Mutating a nanobody against a DUF1508 domain-containing protein

The nanobody covered a patch of the target where a glycine-rich strand lay beside a helix. Glycine has no side chain, so much of this surface was exposed backbone. The target was a DUF1508 domain-containing protein from bacterium SCN 62-11, possibly a single domain of it.

Target sequence: MSSYKGRVYLAPSGQWAFKYYIDDQEAGGGAGFKSEKEAKLGCKDVLQGYVAKPKIVVVKYEELPPLV

Starting nanobody: QVQLVESGGGLVQAGDSLRLSCAASGRTFNFPMEGWFRQALGKEREFVAVINWSGNKIYYTDSVKGRFTISRDNAKNTVYLQMNSLKPEDTAVYYCARSTYYSPGGYRATSLYNYWGQGTQVTVSS

The two are predicted to dock like this:
């Protein structure tokens, strides 16, 4: 069974962002949102094509995996 | 791999309509931003239109507003550009583009898009 998750965070720039994950692998994201709500809506928009009620959580920026 | 394939280009006269299609081949997944760019001979590639997954966020460059309509069919993983009232200045190679990243302020920049089609020629004669 596939998993579909989103992580929303406040970036160091002071703007909100998200990353989304498919089977625990980063698949993409978004940046430059004015608010947590707008970032959550952007994340939900992409994930709702996979699953009706995607799991989207707010995390701290430092909890994100480093760039590979 | 994802490959984007444009279709629907051609030679038409001013005032005519064309509908461009952009289909993904290979594995499918959702893109937060999908759009169209165009490049006229001797010019840089420029933004035309963009749509998000649900279709509730749509933006156009000013010169095409009211004439072009971007839409999508999520079941077919296809994005369309309906081009009405075509003008000679619309002559260009049209490229579809998709990004795994969404930016409310950056959607006009080609550098934000990580998947591109090969382009389809649209020629509008006077």
């Amino acid at each position: 069974m596939s998993s579909y998750k989103g992580r929303v965070y406040l970036a160091p720039s002071g703007q909100w962002a998200f990353k989304y994950y498919i089977d625990d692998q980063e698949a993409g994201g978004g940046a430059g949102f004015k608010s947590e709500k707008e970032a959550k809506l952007g994340c939900k928009d992409v994930l709702q094509g996979y699953v009706a009620k995607p799991k989207i959580v707010v995390v701290k920026y430092e909890e994100l995996p480093p760039l590979v | 791999q994802v490959q984007l394939v444009e279709s629907g280009g051609g030679l038409v006269q001013a005032g005519d309509s064309l509908r461009l299609s952009c289909a993904a081949s290979g594995r499918t997944f959702n893109f937060p931003m999908e759009g169209w760019f165009r490049q006229a001979l001797g010019k840089e590639r420029e933004f035309v239109a963009v749509i998000n997954w649900s279709g509730n966020k749509i933006y156009y460059t000013d010169s095409v507003k009211g004439r072009f309509t971007i839409s999508r069919d999520n079941a077919k993983n296809t994005v369309y550009l309906q081009m009405n009232s075509l003008k000679p200045e619309d002559t260009a190679v049209y490229y579809c583009a998709r990004s795994t990243y969404y930016s409310p302020g950056g959607y006009r920049a080609t550098s934000l898009y990580n998947y591109w089609g090969q382009g389809t020629q649209v020629t509008v004669s006077s």

Numbering runs sequentially along each chain, not by an antibody scheme. The binder's CDR3 loop lay along target strand residues G28 to F33, while CDR1 and CDR2 covered target helix residues D45, V46, G49 and Y50, with CDR1 also reaching target Y20. All structures and binding outcomes here were computed, and none was measured. Each round mutated the baseline, meaning the best design so far.

1. Y101S shortened a CDR3 tyrosine that had rested on target G28 and G29. After this mutation, the binder showed a predicted loss in affinity relative to the baseline. It could not be placed reliably on the target, and the mutation was dropped. Serine was probably too short to cover the flat glycine surface.

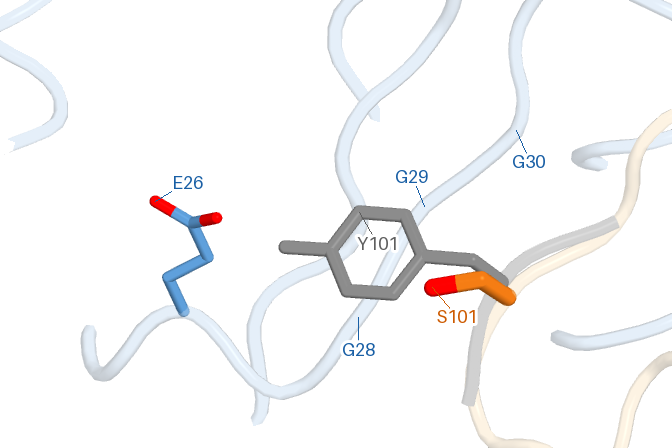
Y101S beside target E26, G28, G29 and G30, with the old side chain in gray, the new one in orange and target residues in blue. Each close-up shows one of several predicted models, with close polar atoms joined by dashes; only those that persist from model to model count as bonds in the text.

2. P32I replaced a CDR1 proline that had sat against target Y20 and V46. In this variant, modelled recognition of the target was poorer, and the baseline stood. No dependable bound structure emerged. Isoleucine is also nonpolar, which suggested that the compact shape of proline, or its restraint on the backbone, mattered here.

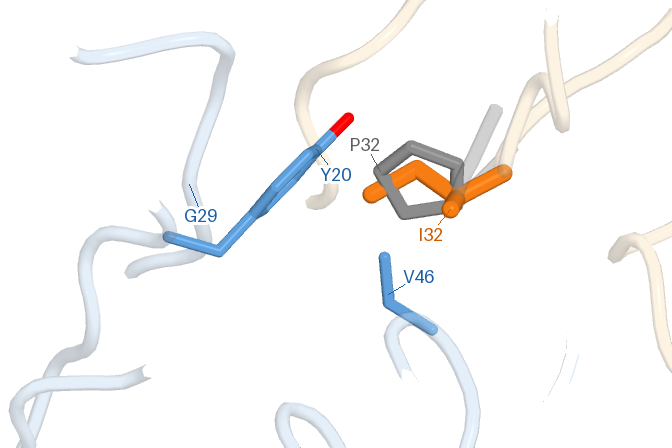
P32I with target Y20, G29 and V46.

3. W53K and T100H were made together. In CDR2, W53 had touched target D45 and G49 and hydrogen-bonded to D45 through its backbone, while T100 in CDR3 had paired backbone to backbone with target G29. The prediction was looser binding, and neither mutation was kept. With the binding geometry uncertain, the loss could not be assigned to either one.

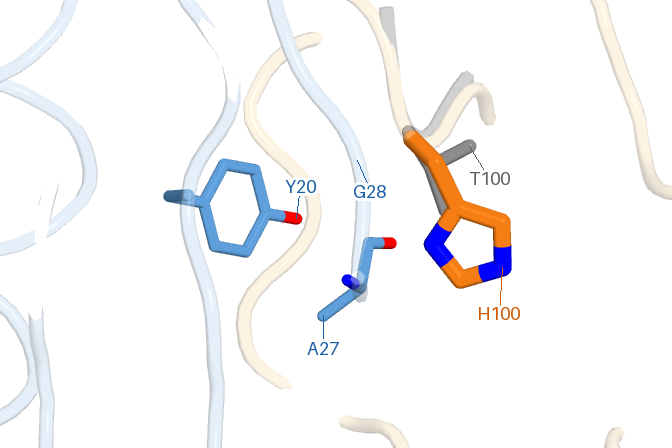
T100H with target Y20, A27 and G28.

4. N30Q was paired with P104H. In CDR1, N30 had lain against target G49 and Y50, hydrogen-bonding to target Y20 and Y50 through its backbone and to the target V46 backbone through its side chain. In CDR3, P104 had covered target G32 and F33. Per the model, binding moved downward, and both were discarded. No clear docking arrangement was found, though either larger side chain might have crowded its site.

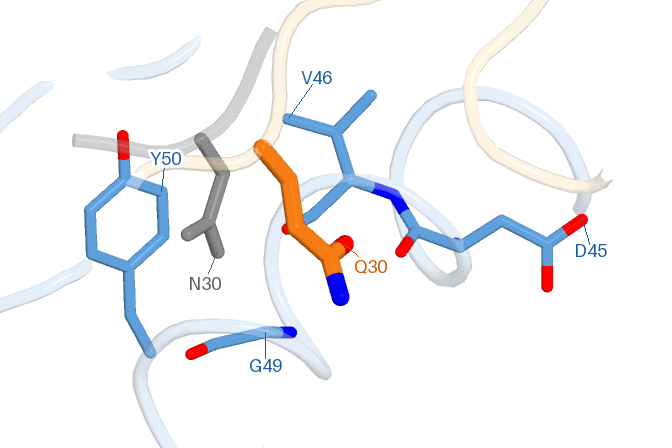
N30Q with target D45, V46, G49 and Y50.

5. Y101K and S103I both changed CDR3, where Y101 had covered target G28 and G29 and S103 had only grazed target A31. With these installed, the design was predicted to be an inferior binder and was set aside. Its position on the target was unresolved, so the effects of the added charge and the added bulk could not be separated.

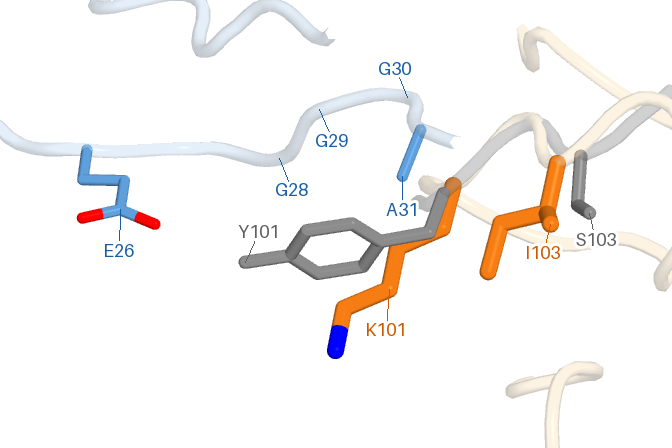
Y101K and S103I with target E26 and G28 to A31.

6. P32M put a flexible side chain in place of the proline touching target Y20 and V46. Computed binding trailed that of the baseline, so proline stayed. The model gave no trustworthy contacts. As with isoleucine, hydrophobic character alone seemed unable to stand in for the small, rigid ring.

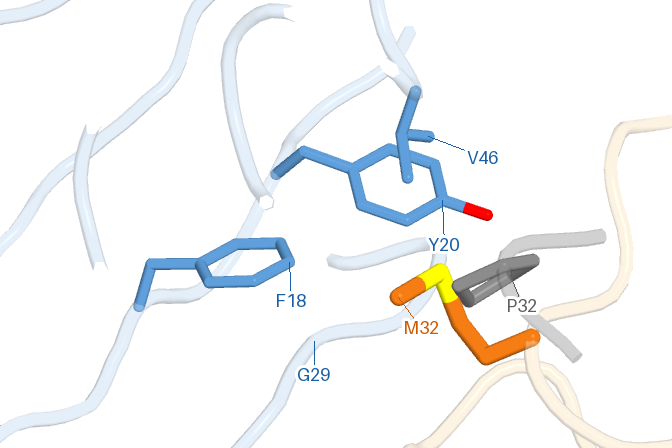
P32M with target F18, Y20, G29 and V46.

7. N30R changed the CDR1 asparagine that had contacted target Y20, V46, G49 and Y50. The binder showed a loss in predicted affinity, and the baseline was retained. The complex was too uncertain to read, but a long, charged side chain plausibly fitted badly where the loop ran close to the helix.

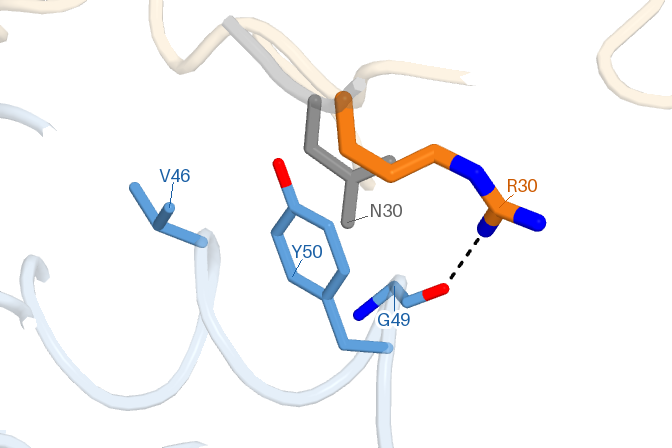
N30R with target V46, G49 and Y50.

8. Y101F and P104N altered the CDR3 residues lying on target G28 and G29 and on target G32 and F33, respectively. Modelled recognition was intact but about the same, so the baseline did not change. F101 lay across target G29, G30 and A31. N104 paired its backbone with target A31, and both touched target G32 and hydrogen-bonded to its backbone. The new bonds may have been offset by the lost contact with target F33.

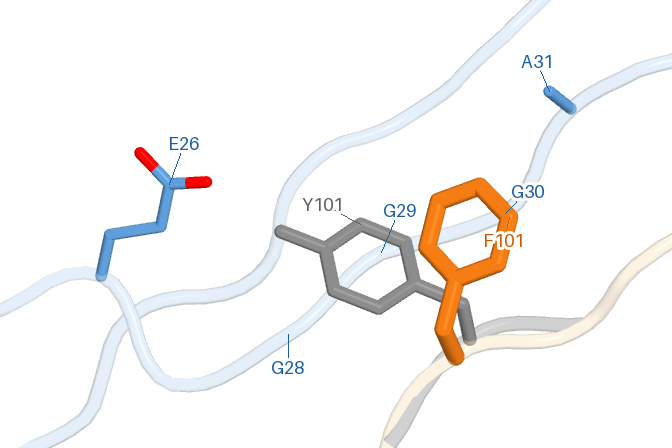
Y101F with target E26 and G28 to A31.

9. T100M lengthened the residue whose backbone had paired with target G29. The prediction was steady binding, and threonine was retained. M100 kept that pairing, reached target Y20 and A27, and hydrogen-bonded to Y20 through its backbone. Binder P32 meanwhile lost its contact with target Y20, so methionine appeared to trade one interaction for another.

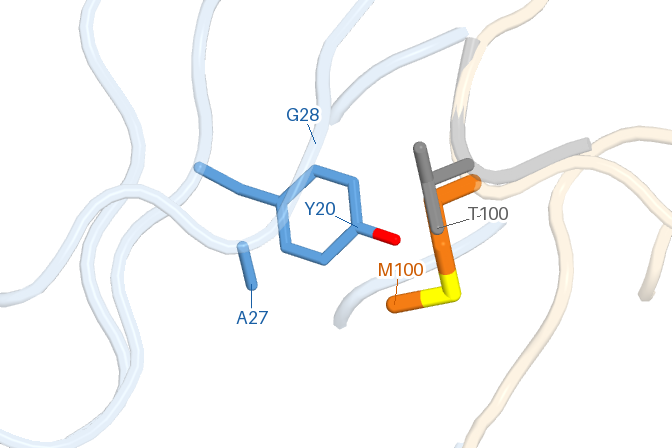
T100M with target Y20, A27 and G28.

10. Y101S was combined with P104Y, removing the ring over target G28 and G29 and replacing the proline on target G32 and F33. Per the model, binding moved downward, and the pair was dropped. No settled complex was obtained. Y101S had been unfavorable alone, so tyrosine at 104 evidently failed to rescue it, though its own effect remained unknown.

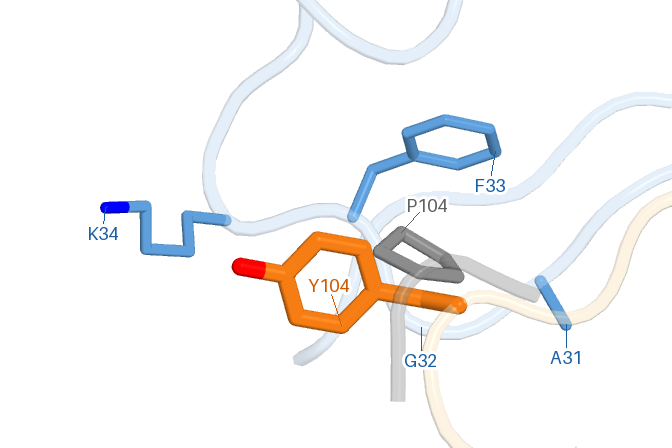
P104Y with target A31, G32, F33 and K34.

11. P32V and T100Q replaced the proline against target Y20 and V46 and the threonine paired with target G29. With both installed, the design was an inferior binder in the prediction, and neither was carried forward. Its contacts could not be established. The result fitted the earlier proline replacements, although a contribution from Q100 could not be excluded.

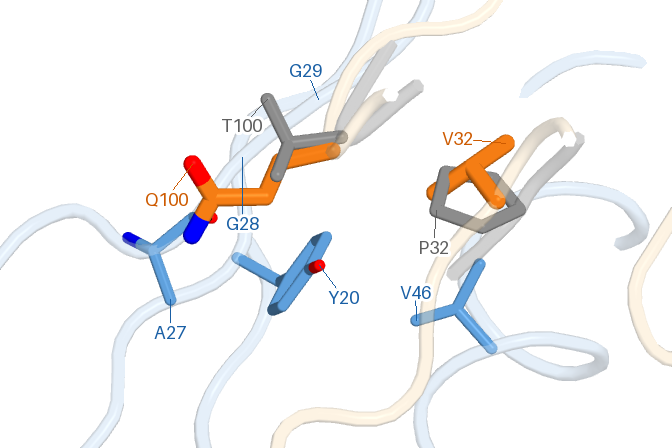
T100Q and P32V with target Y20, A27, G28, G29 and V46.

12. W53Y and Y102M came together. W53 had engaged target D45 and G49, while Y102 in CDR3 had touched target F33 and paired its backbone with target G29 and A31. Predicted binding far surpassed that of the baseline, and this variant became the new baseline. Both residues kept their predecessors' contacts, and Y53 also reached target Q48. The smaller side chains may have let the loops seat better, but the modest change in contacts did not explain so large a gain, and neither mutation was tested alone.

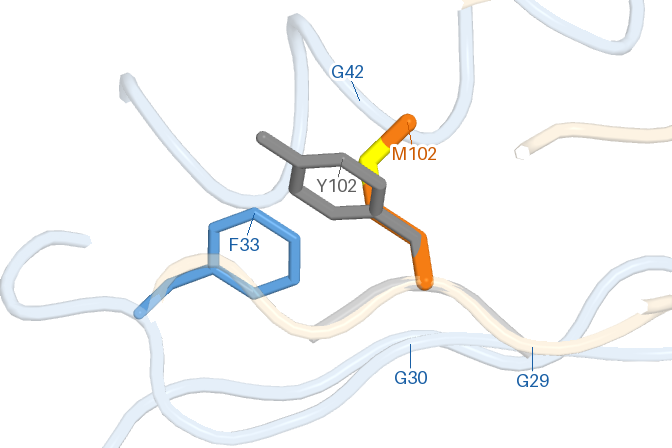
Y102M with target G29, G30, F33 and G42.

13. Y101F was paired with P104V. In the new baseline, Y101 had lain over target G29, G30 and A31, and P104 over target G32 and F33. The binder showed a gain in predicted affinity, and both mutations were kept. F101 and V104 covered the same residues as before, and V104 added a backbone hydrogen bond with target A31, while binder M102 lost contact with target F33. Unlike proline, valine has a backbone NH to donate, so it plausibly extended the strand pairing while preserving nonpolar contact. Its share of the gain was not isolated.

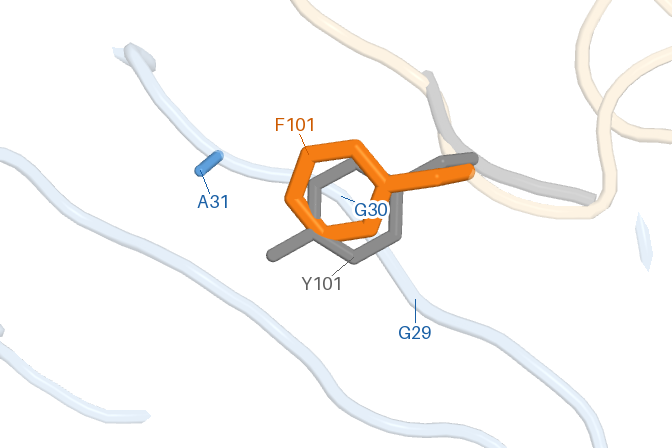
Y101F with target G29, G30 and A31.

14. F101Q exchanged the ring over target G29, G30 and A31 for a polar amide. Modelled recognition was essentially unchanged, and phenylalanine stayed. Q101 rested on target G28 and G29, and binder M102 regained target F33. An aromatic ring thus seemed dispensable in this background, perhaps because glutamine was long enough to lie along the strand.

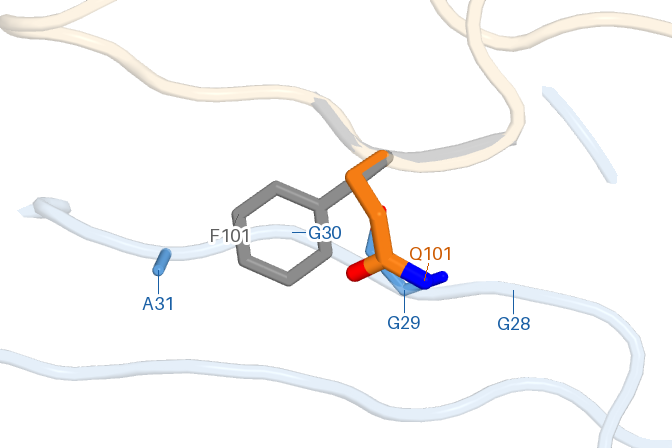
F101Q with target G28, G29, G30 and A31.

15. N30P replaced an asparagine that by then touched only target G49 and Y50, with a backbone hydrogen bond to Y50. The prediction was tighter binding, and the mutation joined the baseline. P30 preserved those interactions, binder F29 gained contact with target Y50, and binder N52 gained a hydrogen bond to target D45. Proline may have held CDR1 in a shape that suited the helix and helped its neighbors engage.

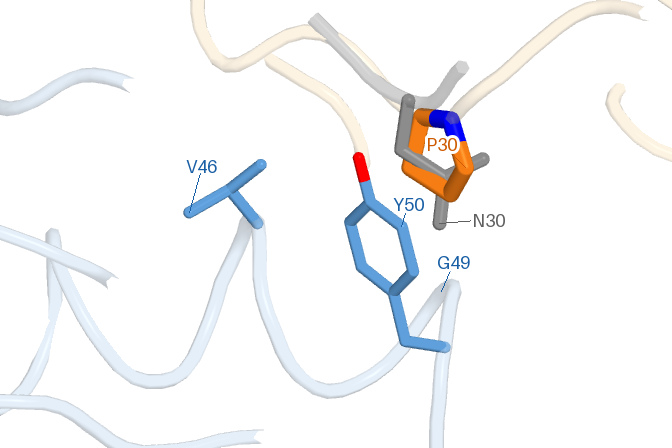
N30P with target V46, G49 and Y50.

16. Y53K replaced the tyrosine that had covered target D45, Q48 and G49 and bonded to D45 through its backbone. Per the model, binding moved downward, so tyrosine stayed. K53 kept the bond and touched target D45, Q48 and Y50. CDR1 contacts shifted too: binder T28 met target Y50, binder F29 left Y50 for target I22 and A27, and binder P30 lost its contact with target G49 and its bond to Y50. Any attraction to acidic D45 apparently failed to make up for losing a flat ring against the helix.

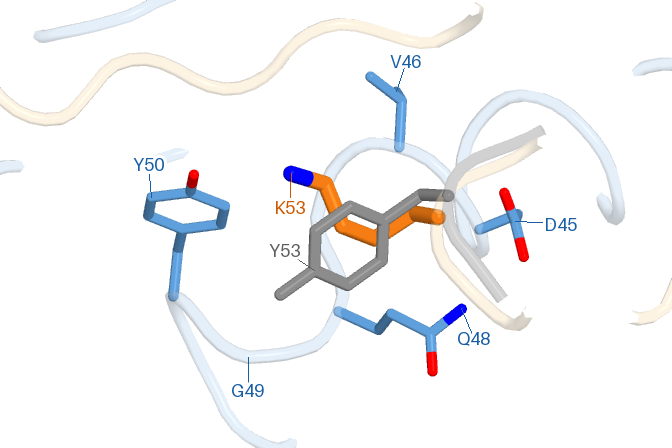
Y53K with target D45, V46, Q48, G49 and Y50.

17. F31W and Y53P changed a CDR1 phenylalanine that had only brushed target V46 and the tyrosine on target D45, Q48 and G49. With these installed, the design was computed to be an inferior binder and was not kept. W31 found no consistent contact. P53 touched target D45 and V46 but lacked the backbone bond to D45, as expected without an NH. Binder M102 gained target F18 and G42, while binder P30 lost its bond to target Y50 and binder N52 its packing against target D45. The missing backbone donor was a likely cause, though F31W may have contributed.

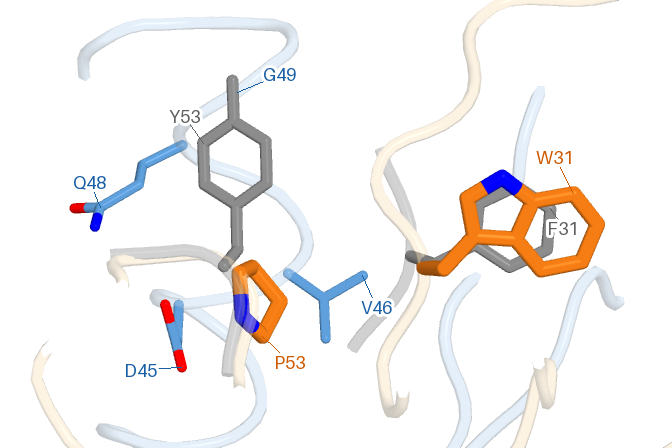
Y53P and F31W with target D45, V46, Q48 and G49.

18. F29Y and P32H both changed CDR1, where F29 had leaned on target Y50 and P32 on target Y20 and V46. Predicted binding trailed far behind that of the baseline, which was retained. The model could not position this variant with any certainty. Losing the proline was the likelier cause, given the earlier rounds at that position, but F29Y was never tested alone.

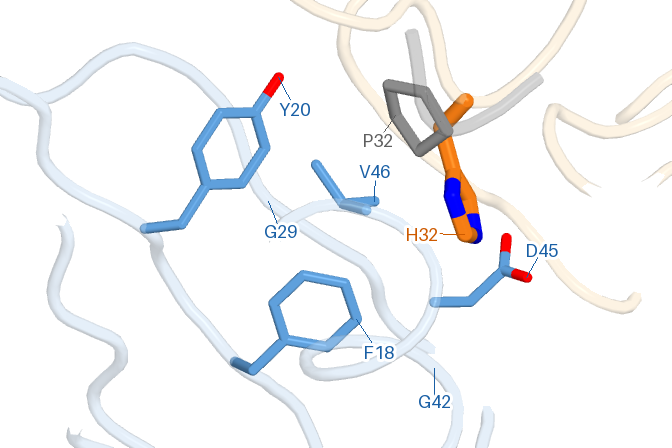
P32H with target F18, Y20, G29, G42, D45 and V46.

The best design overall came from round 15 and carried N30P, W53Y, Y101F, Y102M and P104V. Its predicted binding was far better than that of the starting nanobody, and its interface was modelled with confidence.

Final nanobody: QVQLVESGGGLVQAGDSLRLSCAASGRTFPFPMEGWFRQALGKEREFVAVINYSGNKIYYTDSVKGRFTISRDNAKNTVYLQMNSLKPEDTAVYYCARSTFMSVGGYRATSLYNYWGQGTQVTVSS

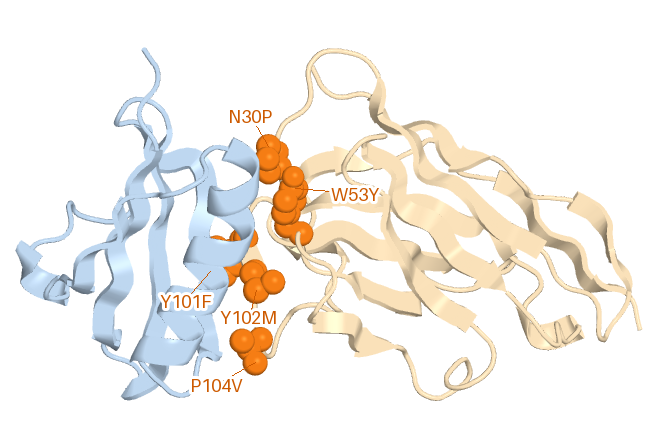
The whole final complex, with the target in pale blue, the binder in pale orange and the side chains that differ from the start as orange spheres.

Along the target's glycine-rich strand, the predictions favored a CDR3 that paired backbone to backbone, with binder positions 100, 102 and 104 bonding to target G29 and A31. Threonine and methionine served about equally at 100. Position 101 suited a side chain long enough to cover the strand, such as phenylalanine or glutamine. Methionine at 102 and valine at 104, the latter offering both a backbone NH and nonpolar contact, each arrived as half of a favorable pair.

On the helix side, the predictions favored compact, rigid prolines at binder positions 30 and 32, with binder F29 resting on target Y50. Target D45 anchored CDR2 through hydrogen bonds from binder N52, Y53 and S54, and position 53 did best with an aromatic ring and a free backbone NH. The predictions argued against replacing P32, against long side chains at 30, serine at 101 and lysine at 53, and, less directly, against proline at 53.